The target is a DUF771 domain-containing protein from Bacillaceae.

Target sequence: MSKVWWSMQDLKERTGYSEDWLKENILLHPRYRQMLDLENGGFVYYPERKGERWCFIASQMEEFLQKHFRDIFTKKGDTHANQKPLVR

Starting nanobody, numbered sequentially along its chain: QVQLQESGGGLVQPGGSLRLSCAASGFTFSDFIMYWVRQAPEKGLEWVSTINLDGSHTVYKDSVKGRFTVSRDNAKNTLYLQMNSLKPEDAAQYYCATVDLKNDPIKEYRGQGTQVTVSS

All structures and outcomes here come from computation, not measurement.

Should I expect mutating the binder's Thr50 to Phe to boost binding?

Result: No, expect a steep decline. In CDR2, Thr50 rests against target Trp5, whereas the variant cannot be placed on the target with confidence. The ring is probably too bulky for this spot.

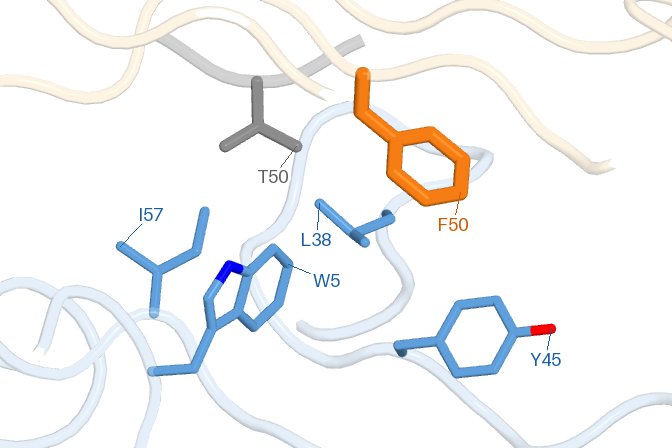
Thr50 to Phe, with the old side chain gray, the new one orange, and target Trp5, Leu38, Tyr45 and Ile57 blue. These views use one predicted model apiece and draw its polar contacts as dashes; only those that persist from model to model count as bonds in the text.

Do Asn52 to Lys and Leu101 to Glu together make a better or a worse binder?

Result: A far worse binder is predicted. Asn52 in CDR2 hydrogen-bonds to target Glu39, and Leu101 in CDR3 lies against target Tyr45, Glu52 and Cys55. The variant has no reliable modelled position. Either new charge could be responsible, and the starting design remains the running best.

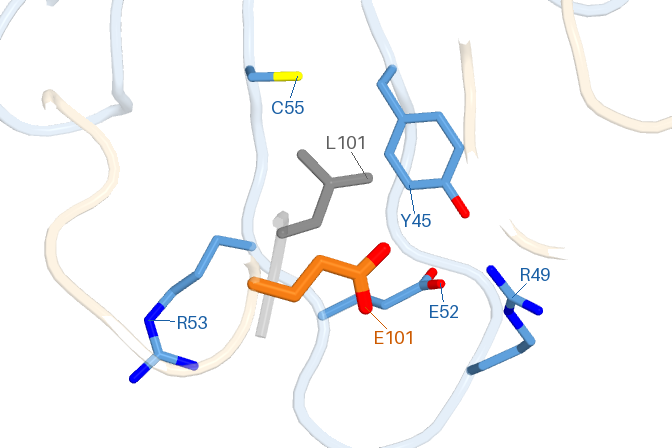
Leu101 to Glu, overlaid on the earlier design's pose, near target Tyr45, Glu52 and Cys55.

Does the variant with His57 to Arg and Asn103 to Ser enhance predicted binding?

Result: Yes, it enhances predicted binding, and both mutations carry forward. Either residue at CDR2 position 57 leans on target Glu39 and hydrogen-bonds to its backbone, while CDR3 position 103 still only grazes target Arg53. These contacts do not explain the gain.

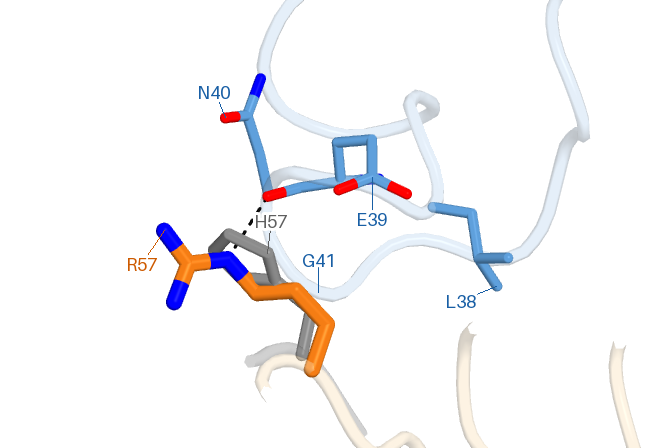
His57 to Arg beside target Leu38, Glu39 and Gly41.

Would one expect the Arg57 to Asn variant to bind less well than the running best?

Result: No, one would expect better binding, so Asn57 is kept. The shorter, neutral side chain makes the same contacts with target Glu39, leaving the cause unclear.

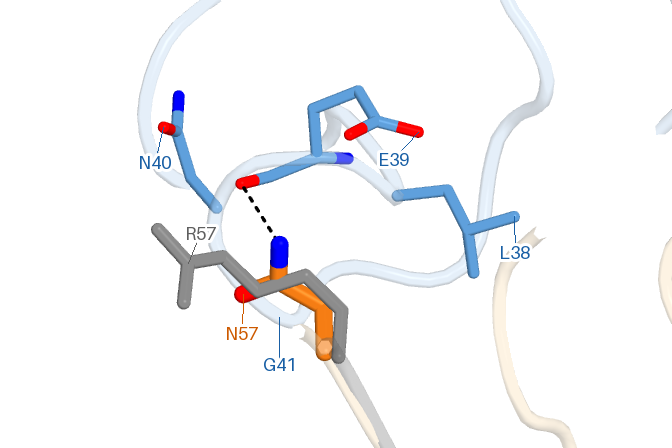
Arg57 to Asn beside target Glu39 and Asn40.

How does Thr58 to His alter the way the binder recognises the target?

Result: Predicted recognition is about the same, and Thr58 stays. Although binder Thr50 gains contact with target Leu38, and binder Asn52 with target Glu39, position 58 only brushes target Gly41 either way.

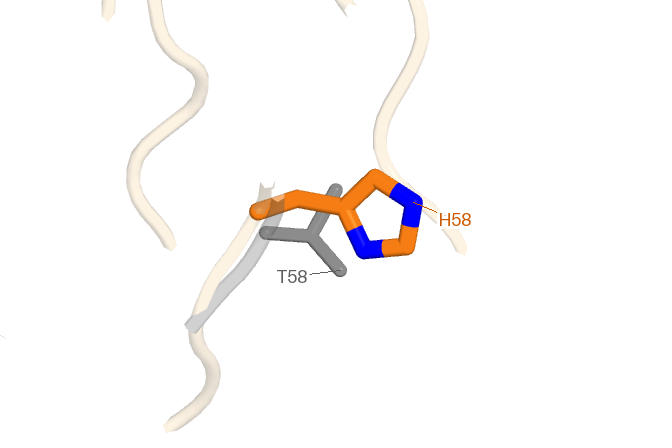
Thr58 to His, with no target residue near enough to draw.

Should I expect Lys102 to Gly to boost binding?

Result: No, expect a large decline. Lys102 in CDR3 lies along target Gly51 and Glu52, which glycine hardly reaches, and binder Asp31 also loses its salt bridge to target Arg49. Glycine may both remove packing and loosen the loop.

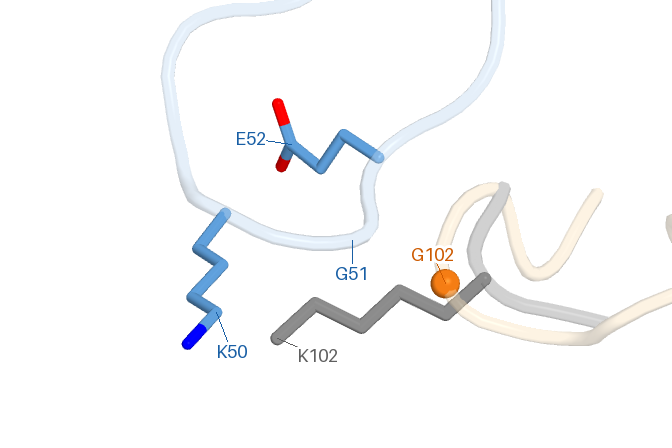
Lys102 to Gly near target Lys50, Gly51 and Glu52.

Does Leu53 to Lys turn this into a better or a worse binder?

Result: A better binder is predicted, and it becomes the running best. Leu53 in CDR2 only skims target Arg49. Lysine rests on target Tyr45, hydrogen-bonds to it, and forms salt bridges with target Glu48 and Glu52, while binder Thr50 gains contact with target Leu38. Pairing with two acids probably outweighs the nearby positive charge of Arg49.

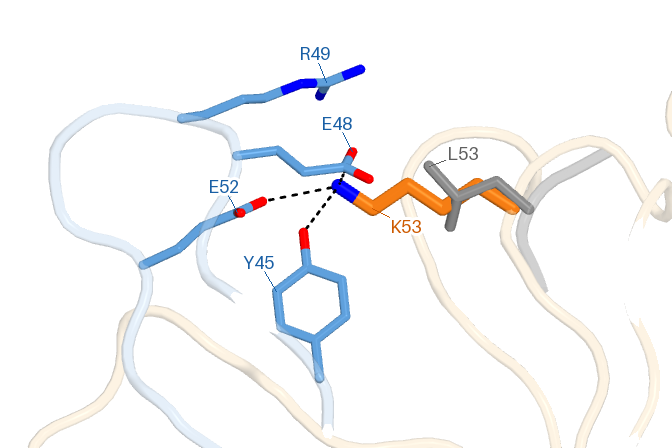
Leu53 to Lys among target Tyr45, Glu48, Arg49 and Glu52.

Does the Leu101 to Val variant enhance predicted binding?

Result: Yes, modelled binding improves, and Val101 carries forward. Valine gives up target Cys55 but retains packing against Tyr45 and Glu52 and the backbone hydrogen bond with Arg53. Binder Lys102 leaves target Gly51 and now sits near target Arg49. The contacts offer no clear reason, though a beta-branched residue may favor the extended backbone suited to that hydrogen bond.

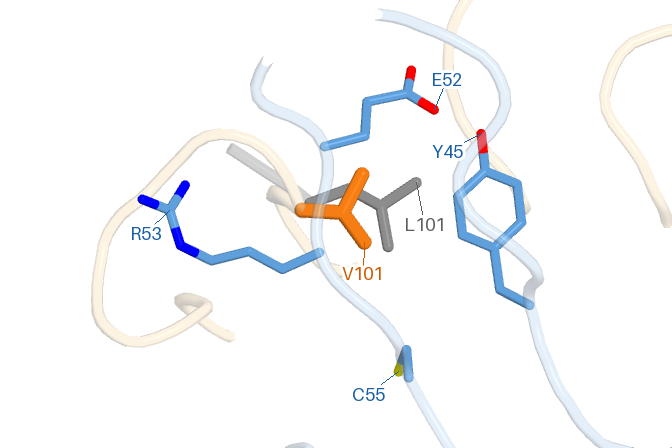
Leu101 to Val near target Tyr45, Glu52, Arg53 and Cys55.

Is the Tyr35 to Phe variant predicted to bind less well than the running best?

Result: No, comparable binding is expected, and Tyr35 stays. Both rings at this CDR1 position sit against target Trp5 and Ile57, suggesting that the hydroxyl adds little.

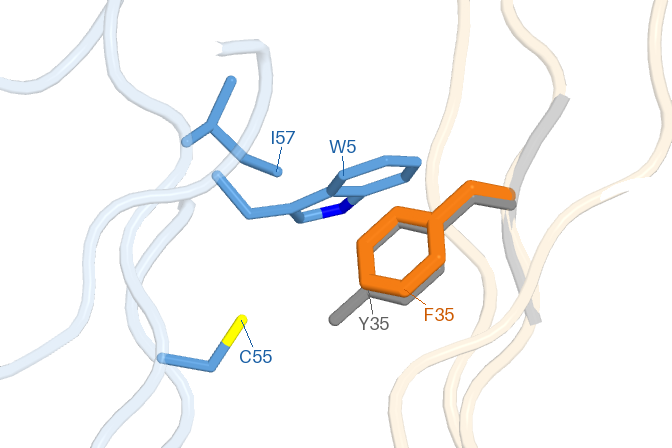
Tyr35 to Phe beside target Trp5, Cys55 and Ile57.

How does Asp31 to Ile alter recognition of the target?

Result: Computed recognition is essentially unchanged, so Asp31 remains. In the running best this CDR1 residue has only a marginal contact with target Arg49, and isoleucine finds no lasting partner. There seems little to lose here.

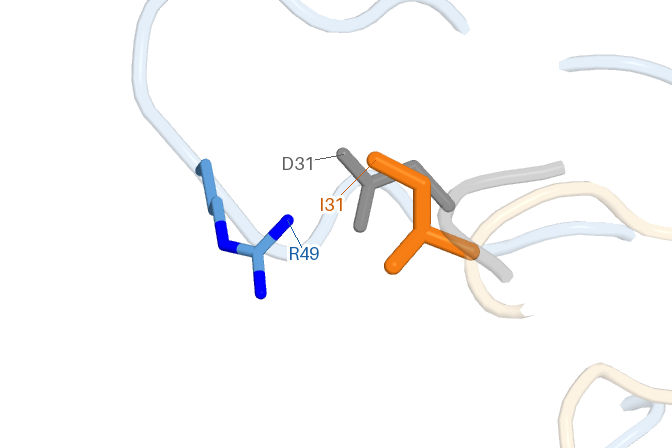
Asp31 to Ile near target Arg49.

Should I expect Ser103 to Glu to boost binding?

Result: No, expect little change. Glutamate could in principle pair with target Arg53, but like serine it merely grazes that residue. Ser103 stays.

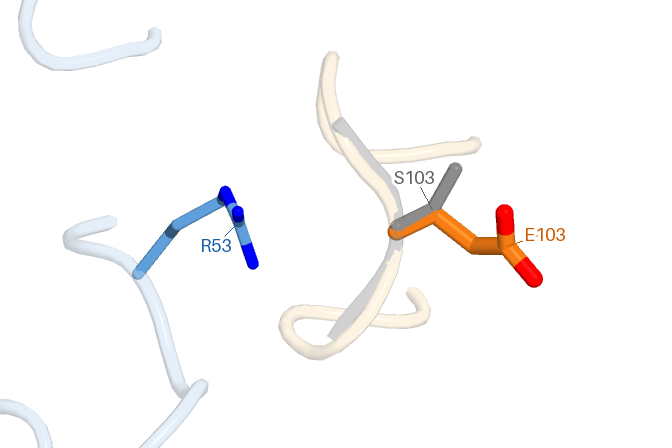
Ser103 to Glu near target Arg53.

Do Tyr35 to Met and Val59 to Asn together make a better or a worse binder?

Result: A worse binder is predicted. Methionine loses the ring's contacts with target Trp5 and Ile57, and binder Val37 and Ala97 also part from Trp5. In CDR2, Val59 covers target Gly41, Gly42 and Phe43, whereas asparagine meets only Gly41, adding a hydrogen bond to its backbone. Lost nonpolar packing is a plausible cause, but this step cannot separate the mutations.

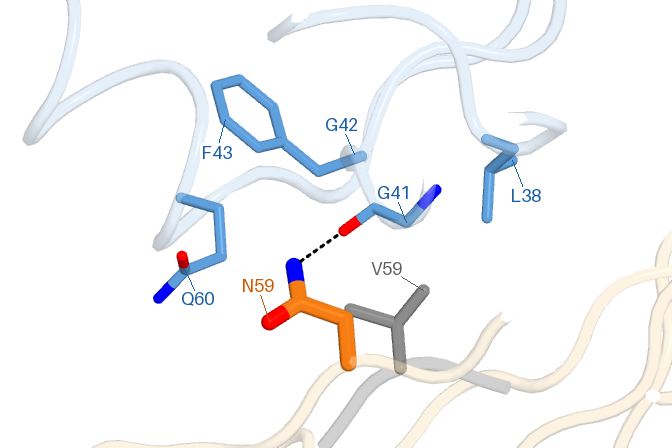
Val59 to Asn near target Gly41, Gly42 and Phe43.

Does the Tyr35 to Trp variant enhance modelled binding?

Result: No, it reduces predicted binding. Tryptophan keeps target Trp5 and Ile57 and adds Cys55, but binder Ile33 and Asn52 both lose target Leu38. The larger ring may nudge the neighbouring surfaces out of fit.

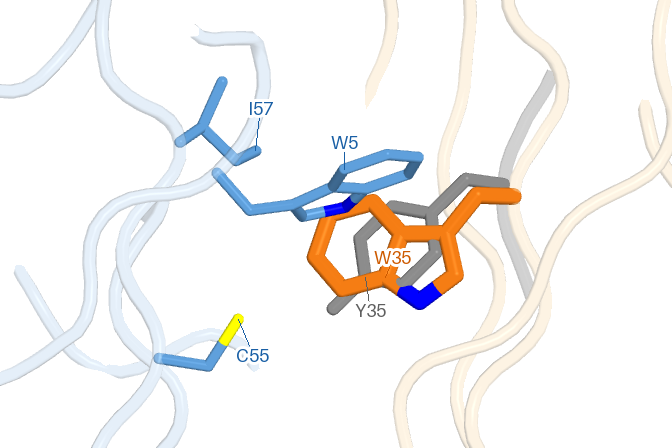
Tyr35 to Trp beside target Trp5, Cys55 and Ile57.

Would the Val99 to Lys variant be expected to bind less well than the running best?

Result: Yes, much weaker binding is predicted. Both residues at this CDR3 position touch target Trp5 and Cys55, but the surroundings rearrange. Despite some new contacts, binder Tyr35 loses target Ile57, and binder Val37 and Ala97 lose target Trp5. A long, charged side chain probably suits this nonpolar patch poorly.

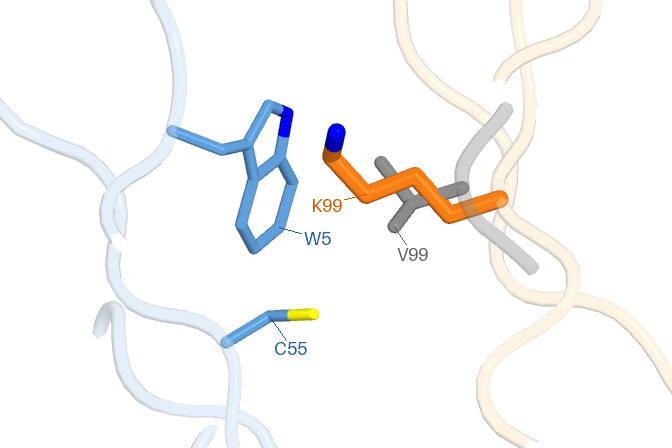
Val99 to Lys beside target Trp5 and Cys55.

How does Ser103 to Gly alter recognition of the target?

Result: Predicted recognition holds about level, and Ser103 is retained. Contact with target Arg53 remains faint, and binder Lys102 loses a backbone hydrogen bond to that residue at no evident cost.

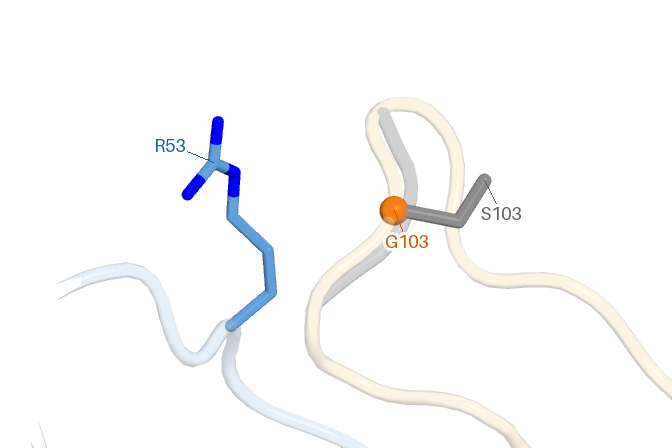
Ser103 to Gly near target Arg53.

Should I expect Lys53 to Thr with Ala97 to Leu to boost binding?

Result: No, expect a decline. Threonine forfeits the lysine's hold on target Tyr45, Glu48 and Glu52. In CDR3, Ala97 sits against target Trp5, while leucine only brushes target Val4. Trp5 also trades contacts with binder Tyr35 and Val37 for packing with Ile106 and a hydrogen bond with Glu108. Lost salt bridges, crowding or both could be responsible.

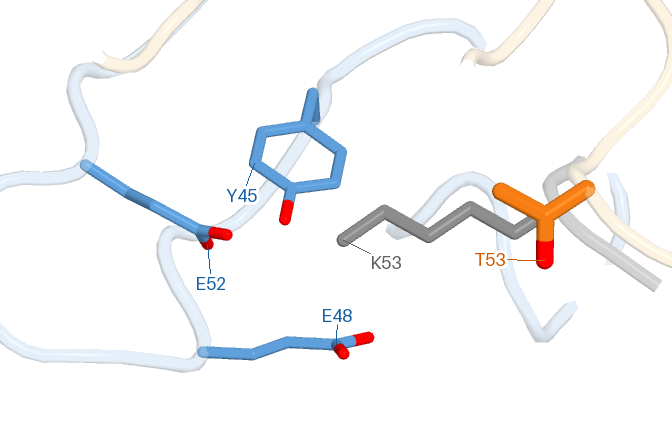
Lys53 to Thr near target Tyr45, Glu48 and Glu52.

Does Asn57 to Arg turn this into a better or a worse binder?

Result: Neither; predicted binding stays comparable, and Asn57 remains. Asparagine now hydrogen-bonds to both the side chain and backbone of target Glu39, and arginine keeps the backbone bond and the packing. Asparagine's advantage in the earlier step may depend on the surrounding sequence.

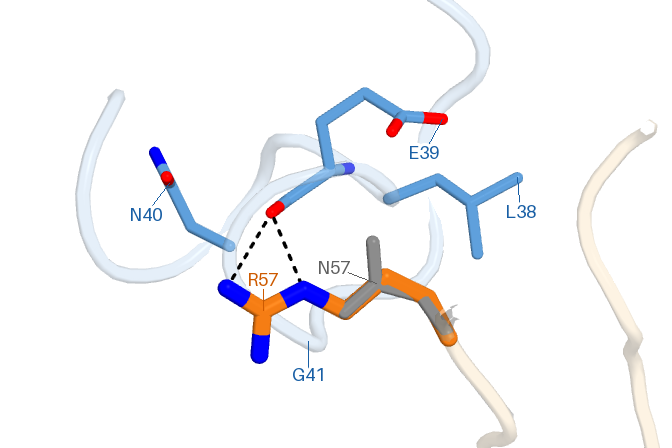
Asn57 to Arg beside target Glu39 and Asn40.

Does the Lys102 to His variant enhance predicted binding?

Result: No, modelled binding is about the same, so Lys102 stays. Histidine preserves the packing against target Glu52 and the backbone hydrogen bond to target Arg53, without a like charge near target Arg49. Taken with the glycine variant, this suggests that having a side chain matters more here than its charge.

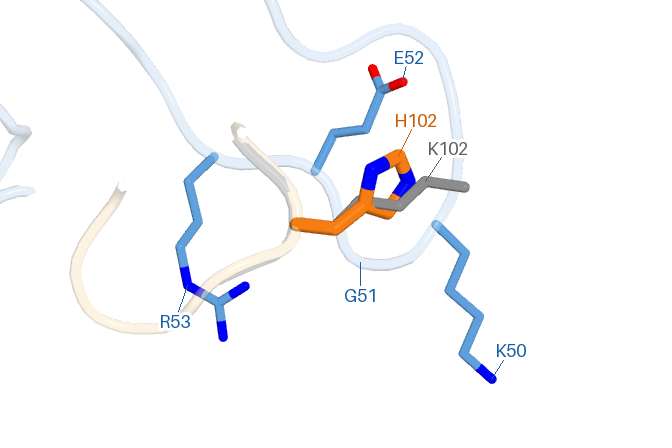
Lys102 to His near target Gly51, Glu52 and Arg53.

The best design overall carries Leu53 to Lys, His57 to Asn, Leu101 to Val and Asn103 to Ser. It is predicted to bind far better than the start, with a confidently modelled interface.

Final sequence: QVQLQESGGGLVQPGGSLRLSCAASGFTFSDFIMYWVRQAPEKGLEWVSTINKDGSNTVYKDSVKGRFTVSRDNAKNTLYLQMNSLKPEDAAQYYCATVDVKSDPIKEYRGQGTQVTVSS

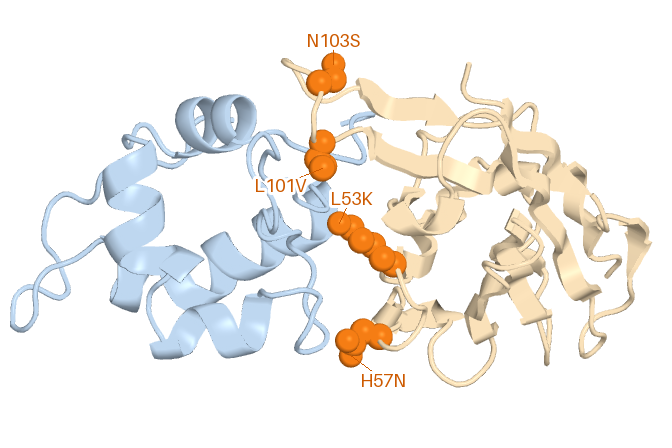
The final complex, with the target pale blue, the binder pale orange and the side chains that differ from the start as orange spheres.

The predictions favor a close nonpolar fit around target Val4, Trp5, Cys55 and Ile57. The binder supplies it with Tyr or Phe at 35 and compact residues at Ala97 and Val99, supported by framework Val37, Leu45 and Trp47. Nearby, binder Ile33, Thr50 and Asn52 meet target Leu38, and binder Val59 covers target Gly41, Gly42 and Phe43.

Around the polar surface, they favor Lys53 facing target Glu48 and Glu52, hydrogen-bond donors at 52 and 57 for target Glu39, and Val101 against target Tyr45. Lys or His serves at 102, and the unvaried binder Asp104 pairs with target Arg53. Binder positions 31, 58 and 103 appear tolerant.

The predictions argue against Phe50, Trp35, Lys99 and Gly102 in the binder. They also disfavor Lys52 with Glu101, Met35 with Asn59, and Thr53 with Leu97, though these are judged only as pairs.